Mutating a nanobody against a coral snake three-finger toxin

The target is three-finger toxin 3FTx-2 from Micrurus corallinus: ANTLFCDNSNVPSIRTRKRCLKNQKLCYKMTFFTPGFGWTQIKGCIHRCPESTPNEKYQCCSTDNCI

The starting nanobody, numbered sequentially along its chain, is: QVQLVESGGGLVQPGGSLRLSCAASGFTFSTIYETWVRQAPGKGPEWIATIDEDGRTAYADSTKGRFTISRDNAKNTLYLQMTSLKPEDTALYYCARLVFDERAGRHRFYRGPGTQVTVSS

Computed backbone of the complex, before any changes:
Amino acid sequence: ANTLFCDNSNVPSIRTRKRCLKNQKLCYKMTFFTPGFGWTQIKGCIHRCPESTPNEKYQCCSTDNCI
Amino acid sequence: QVQLVESGGGLVQPGGSLRLSCAASGFTFSTIYETWVRQAPGKGPEWIATIDEDGRTAYADSTKGRFTISRDNAKNTLYLQMTSLKPEDTALYYCARLVFDERAGRHRFYRGPGTQVTVSS
Repeated sequence: ANTLFCDNSNVPSIRTRKRCLKNQKLCYKMTFFTPGFGWTQIKGCIHRCPESTPNEKYQCCSTDNCI
Repeated sequence: QVQLVESGGGLVQPGGSLRLSCAASGFTFSTIYETWVRQAPGKGPEWIATIDEDGRTAYADSTKGRFTISRDNAKNTLYLQMTSLKPEDTALYYCARLVFDERAGRHRFYRGPGTQVTVSS
């Protein structure tokens, strides 16, 4: 079976990749603003791409390590 | 009700140690990561340490070798062990948690009110 792999480097200075669950067909990057911190981003596997809001921007793609 | 509550702060002499706790309650979401941040008077927030869902950790250079983040999943509690404390470590320390809310299909960020650490002679 085809298993999607995505970047999930969510801990600063640590680069990791994650084997997605069977129902997770997308890689995502979410960027959000935290007052005082500025912008933070997280990446990983996701089932459905959420809609972006002014404070939480999502980008999704469907191939290994695409984002 | 989702809640994060820090404890364990206080007054300590330079060179001393403290262990901070962050008790979480009411969370039904998948945790992406948990983190400690501090804010000194007149300064912006400073990231200290993060632990992810797989137990991987990272630390800010300002505290490397002196602070240790850990987690007890059975107690839903995050810890920060601080040693070799310096006056410049004086700050309000708070925990935060990034989660994925499956019902809403999106991420949520939560933080506690903080616990004060004062390092002074």

All structures and changes in binding described here are predictions, not measurements.

The first mutant changes the starting nanobody, our initial reference, by Ala58Leu, Leu98Tyr and Phe109Val. After these mutations, the binder is predicted to bind far more loosely. In the reference, Ala58 in CDR2 rests against target Pro12, while in CDR3 Leu98 meets target Phe32 and Ile42, and Phe109 meets target Phe32 and Thr34. The mutant cannot be placed reliably on the toxin. Enlarging two side chains while shrinking a third may spoil the hydrophobic fit, but no single mutation can be blamed. None is kept.

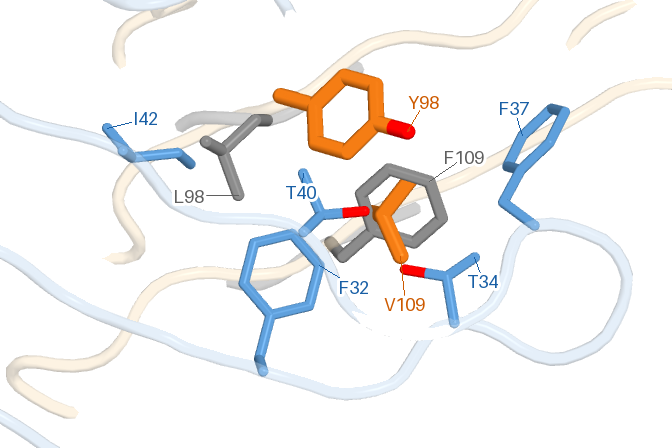
Leu98Tyr and Phe109Val near target Phe32, Thr34 and Ile42, with old side chains gray, new ones orange and target residues blue. Only one of the repeated predictions is pictured each time, with dashes for its possible hydrogen bonds; only those that persist from model to model count as bonds in the text.

Asp52Asn, in CDR2, amounts to a neutral change in predicted binding. The aspartate lies against target Val11, whereas the asparagine lies against target Ile14. Binder Thr50 gains a hydrogen bond to the backbone of target Val11, and binder Tyr33 trades target Ile42 for Asn10 and Val11. An amide of similar size seems to serve as well as the acid, suggesting that the charge is dispensable. The reference is unchanged.

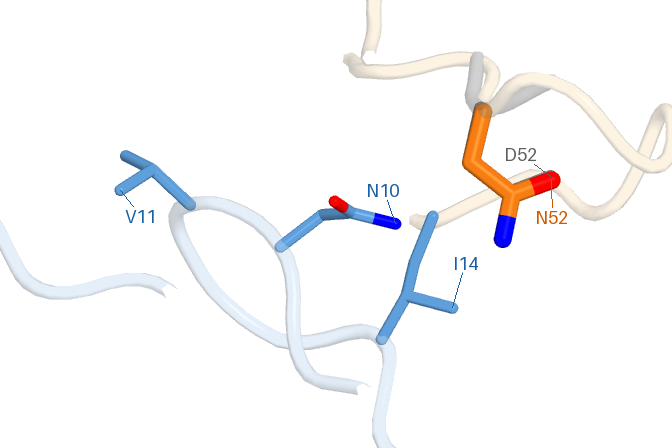
Asp52Asn beside target Asn10, Val11 and Ile14.

Asp52Tyr is predicted, relative to the reference, to be detrimental to binding. The tyrosine still touches target Val11, but the nanobody shifts, and its framework residues Val37 and Pro45 lose contact with target Phe37 and Gly36, respectively. Since removing the charge is tolerated, the bulk of the ring is the more plausible cause. The mutation is dropped.

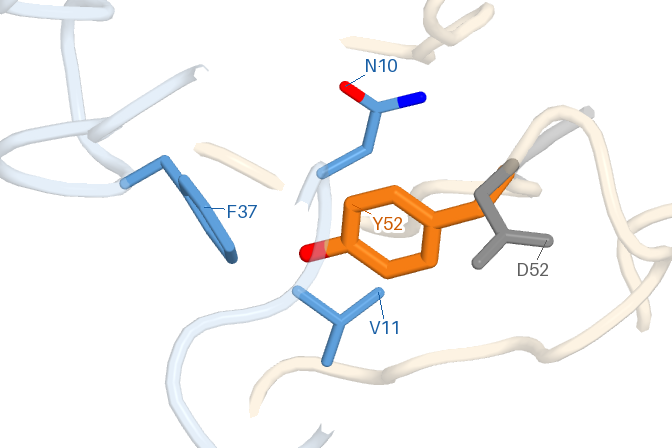
Asp52Tyr with target Asn10, Val11 and Phe37, the old binder laid onto the new pose.

Leu98Tyr, placed alone in the reference, shifts predicted binding unfavorably. Tyrosine keeps the leucine's contacts with target Phe32 and Ile42 and adds a hydrogen bond to target Thr34. However, binder Tyr33 leaves target Ile42, and binder Val37 leaves target Phe37. Accommodating the larger, more polar side chain may cost more than the hydrogen bond returns, and leucine stays.

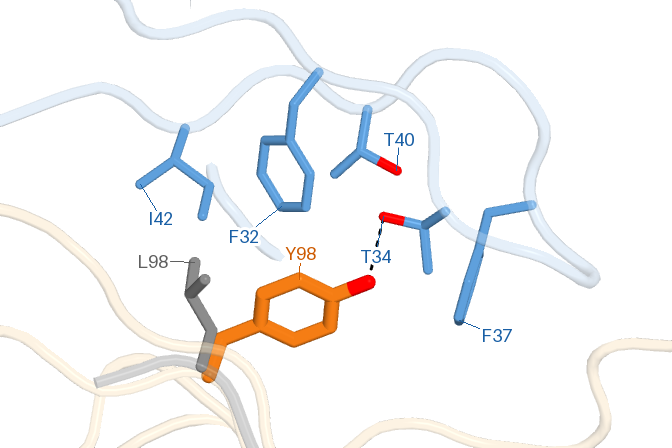
Leu98Tyr among target Phe32, Thr34 and Ile42.

With Ile32Pro, Arg56Asn and Phe100Tyr, the binder is predicted to outperform the reference. In CDR1, Ile32 only grazes target Asn10 and Ile42, whereas proline settles against Ile42. In CDR2, Arg56 lies along target Ile14 and Thr16, and the shorter, neutral asparagine meets target Val11 and Ile14. In CDR3, Tyr100 preserves the ring's contact with target Ile46. Binder Tyr33 also gains contact with target Phe32 and a hydrogen bond to target Thr34. A closer fit of CDR1 may contribute, although the mutations cannot be judged separately. All three enter the new reference.

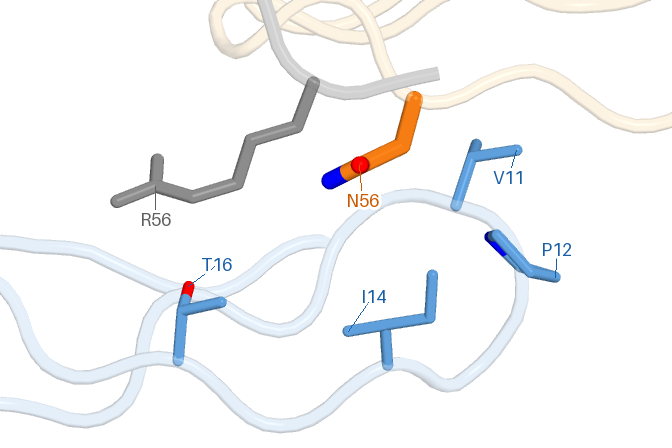
Arg56Asn near target Val11, Ile14 and Thr16.

If Pro32Ile, Asn56Tyr and Gly105Val are applied to this reference, binding is expected to stay flat. Binder residue 32 moves from target Ile42 to Asn10, and residue 56 exchanges target Val11 for Thr16 while keeping Ile14. In CDR3, Val105 rests against target Arg48 and Pro50, which glycine scarcely reaches. The pose shifts, however, and binder Tyr33 loses target Phe32 and Thr34. Gains and losses may cancel, and the reference stands.

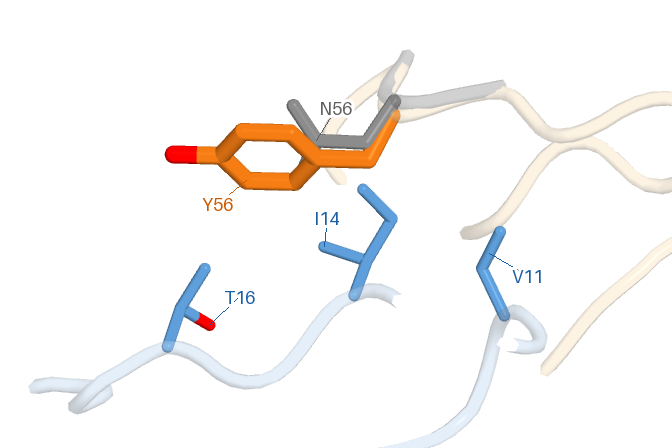
Asn56Tyr with target Val11, Ile14 and Thr16, the old binder superimposed on the new pose.

After Asp52Asn, Asn56Tyr and Gly105Val, the binder is expected to bind as before. Asn52 keeps the aspartate's contacts with target Asn10 and Val11. Tyr56 again reaches target Ile14 and Thr16, and Val105 again meets target Arg48 and Pro50. Meanwhile, binder Arg106 loses target Pro50 and binder His107 loses target Ile42, so the new contacts may merely replace old ones. This mutant is also set aside.

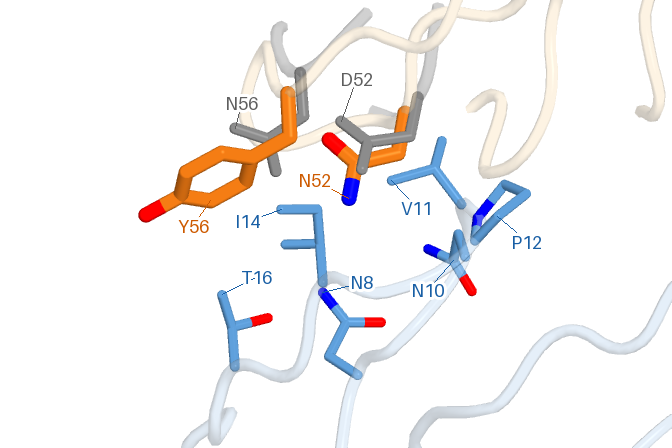
Asp52Asn and Asn56Tyr alongside target Asn10, Val11, Ile14 and Thr16.

The combination of Pro32Ile, Asp52Asn and Glu53Asp is a predicted setback. Ile32 touches target Asn10 in place of Ile42, Asn52 adds a hydrogen bond to that same asparagine, and binder Tyr33 gives up target Phe32 and Thr34. In the reference, Glu53 in CDR2 forms a salt bridge with target Lys18, but Asp53 has no lasting contact here. Being one methylene shorter, aspartate may reach the lysine less reliably, though the other mutations could share the blame. The reference is retained.

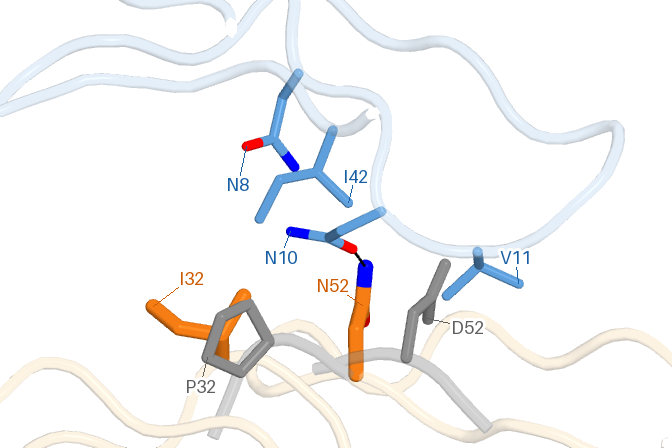
Asp52Asn and Pro32Ile near target Asn10, Val11 and Ile42.

Together, Asp52Asn, Tyr100Leu and His107Phe are predicted to be highly detrimental to binding. Asn52 keeps the aspartate's partners, but Leu100 loses the tyrosine's contact with target Ile46. In the reference, His107 in CDR3 hydrogen bonds to target Tyr28 and Tyr58 while nestling against target Met30. Phenylalanine occupies much the same site but has no ring nitrogens to pair with the tyrosine hydroxyls. Lost polar bonds and shorter reach could both matter, and the mutant is discarded.

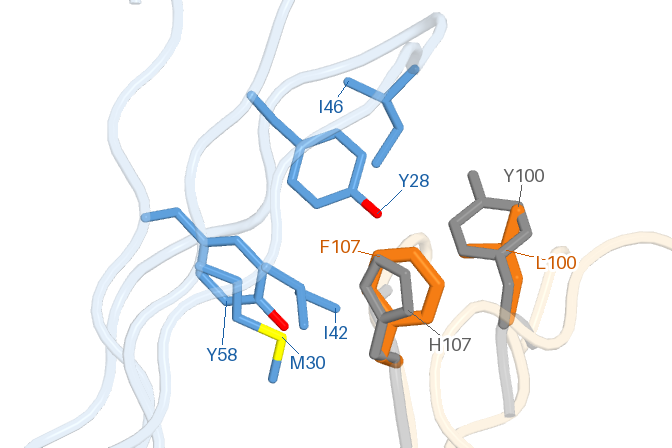
His107Phe and Tyr100Leu with target Tyr28, Met30, Ile46 and Tyr58.

Pro32Ile, Asp52Asn and Ala104Thr, when placed in the reference, move predicted binding in an unfavorable direction. Once more, Ile32 leaves target Ile42 for Asn10, Asn52 hydrogen bonds to target Asn10, and binder Tyr33 loses target Phe32 and Thr34. In CDR3, Ala104 has no persistent contact, and threonine only brushes target Arg48. It may offer too little to offset the rearranged CDR1, but the contacts give no clear cause. The reference stays.

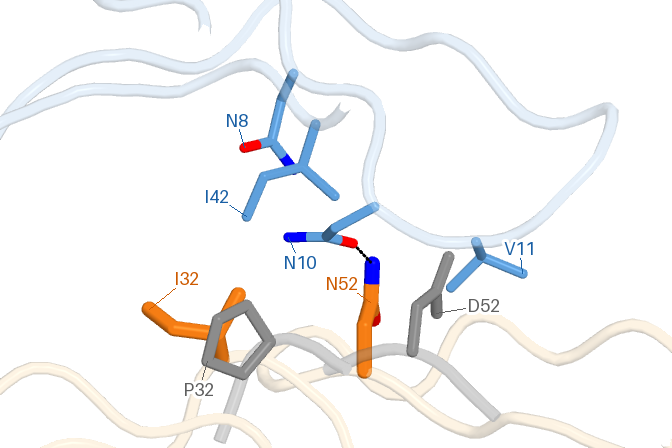
Asp52Asn and Pro32Ile with target Asn8, Asn10, Val11 and Ile42.

A binder carrying Tyr33Phe, Asp52Asn and Leu98Val is predicted to underperform the reference. Tyr33 contacts target Phe32, Thr34, Thr40 and Ile42, whereas phenylalanine meets only target Asn10 and Ile42 and lacks the hydroxyl to bond with Thr34. Val98 keeps target Phe32 and Ile42 but falls short of Met30, which leucine reaches, and Asn52 retains only target Val11. Thinner coverage of this largely hydrophobic surface is a plausible cause. The mutant is not kept.

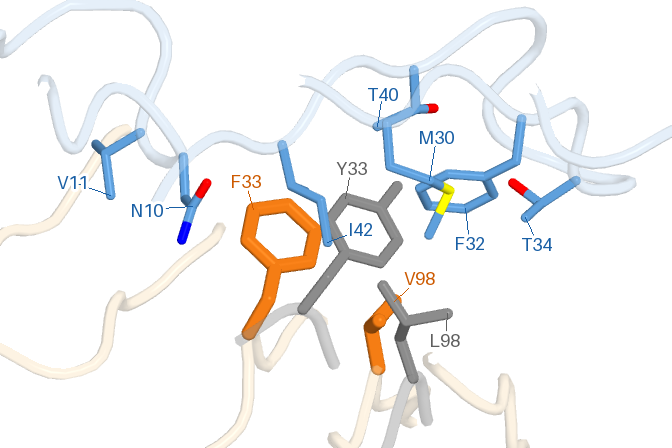
Tyr33Phe and Leu98Val near target Asn10, Met30, Phe32, Thr34 and Ile42.

If Phe29Ser, Asp52Asn and Glu53Asp are applied, binding is expected to fall sharply. This time Asp53 keeps the salt bridge to target Lys18 and adds a hydrogen bond to target Asn8, so a broken ion pair cannot be the explanation. Asn52 loses target Asn10, binder Pro32 loses target Ile42, and binder Tyr33 loses target Thr34. Neither Phe29 nor its replacement makes steady contact with the toxin. Phenylalanine at this position commonly supports CDR1 from within the nanobody, so serine may loosen the loop, although this mutant does not isolate that effect. The reference is unchanged.

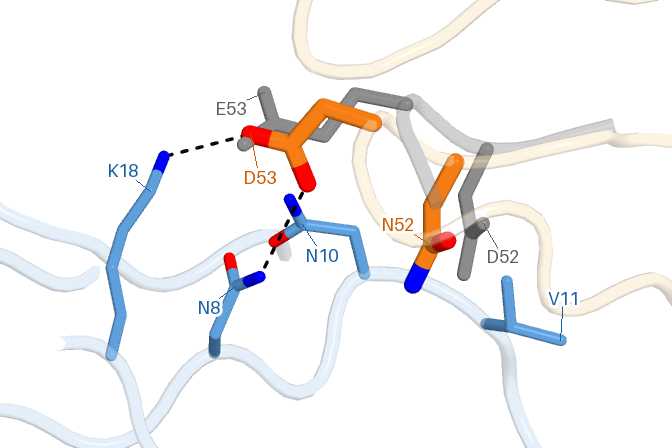
Asp52Asn and Glu53Asp beside target Asn8, Asn10, Val11 and Lys18.

After Pro32Ile, Asp52Asn and Gly105Val, the binder is predicted to bind more tightly. Ile32 moves from target Ile42 to Asn10, and Asn52 gains a hydrogen bond there. Binder Tyr33 joins them, leaving target Phe32 and Thr34, while binder Val37 and Pro45 regain target Phe37. Val105 supplies a nonpolar surface against target Arg48 and Pro50 that glycine lacks. The same mutations at 32 and 52 fare worse alongside Glu53Asp or Ala104Thr, which suggests that the valine helps. Yet both mutants pairing it with Asn56Tyr are neutral, so any benefit seems to depend on context. This combination becomes the reference.

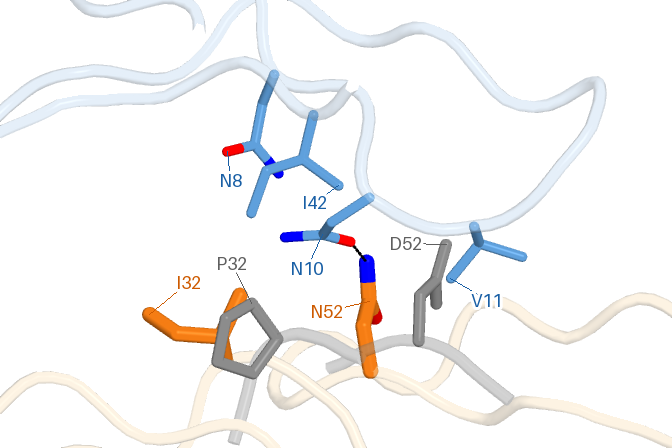
Asp52Asn and Pro32Ile shown against target Asn8, Asn10, Val11 and Ile42.

Tyr100Leu, Val105Gly and His107Phe add up to a large predicted setback. Leu100 still touches target Ile46 here but loses the tyrosine's contact and hydrogen bond with target His47. Gly105 gives up target Arg48 and only skims Pro50. Phe107 remains against target Tyr28, Met30 and Tyr58 without the histidine's hydrogen bonds. Both mutants containing Tyr100Leu and His107Phe thus fare much worse, suggesting that hydrophobic contact alone is insufficient here, though neither separates the two positions. The reference holds.

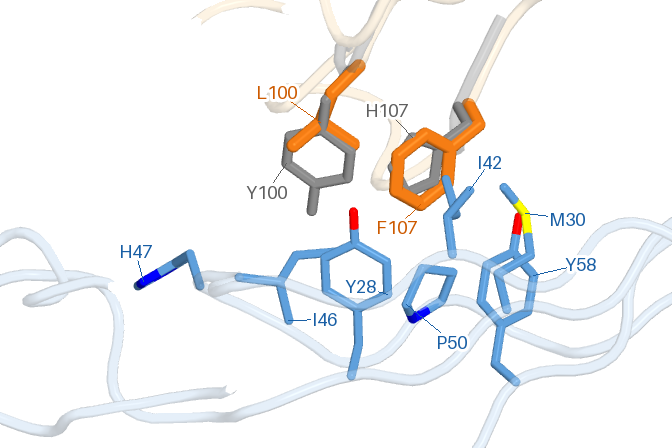
His107Phe and Tyr100Leu among target Tyr28, Met30, Ile46, His47 and Tyr58.

Thr57Trp is expected, relative to the reference, to be slightly beneficial for binding. At this CDR2 position, both threonine and tryptophan make only glancing contact with target Val11 and Ile14. Nearby, binder Thr50 gains contact with target Val11 and binder Asp54 with target Lys18, while binder Asn52 sits less closely against target Asn10 and binder Arg106 loses a hydrogen bond to the backbone of target Glu51. The tryptophan's own contacts do not explain the small gain, which may be indirect. The mutation is kept.

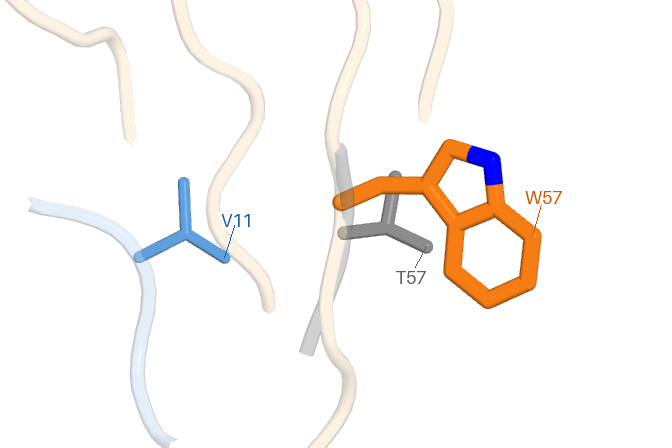
Thr57Trp beside target Val11.

The best design overall carries Asp52Asn, Arg56Asn, Thr57Trp, Phe100Tyr and Gly105Val, with position 32 back at its original isoleucine. Its interface is modelled with confidence, and it is predicted to bind far better than the starting nanobody.

Its sequence is: QVQLVESGGGLVQPGGSLRLSCAASGFTFSTIYETWVRQAPGKGPEWIATINEDGNWAYADSTKGRFTISRDNAKNTLYLQMTSLKPEDTALYYCARLVYDERAVRHRFYRGPGTQVTVSS

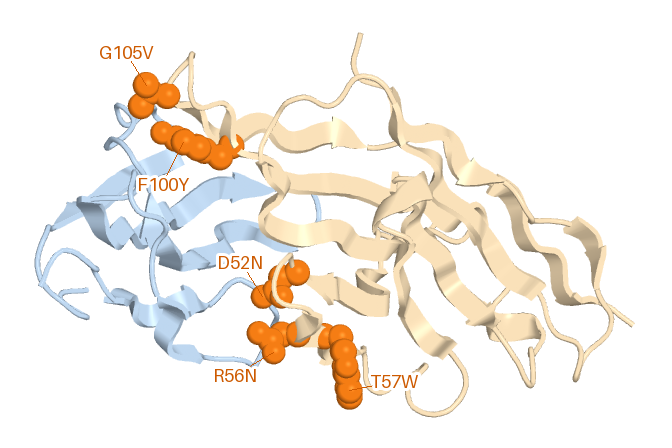
The whole final complex, with the target pale blue, the binder pale orange and side chains that differ from the start as orange spheres.

Against this toxin, the predictions favor a CDR3 with rings that can also hydrogen bond: His107 at target Tyr28 and Tyr58, and Tyr100 at target Ile46, His47 and the backbone of Arg48. A compact hydrophobic Val105 covers target Arg48 and Pro50. Elsewhere, they favor binder Ile32, Tyr33 and a small polar Asn52 around target Asn10, Asn56 against target Ile14, and acidic Glu53 and Asp54 facing target Lys18. The framework contributes nonpolar contacts, with Val37 and Pro45 on target Phe37 and Trp47 on target Pro12, while tryptophan at binder position 57 adds a slight advantage.

The predictions argue directly against tyrosine at binder positions 52 and 98. On the evidence of combined mutations only, they also discourage making positions 100 and 107 purely hydrophobic, removing the Tyr33 hydroxyl while shrinking Leu98, shortening Glu53, and replacing Phe29 with serine.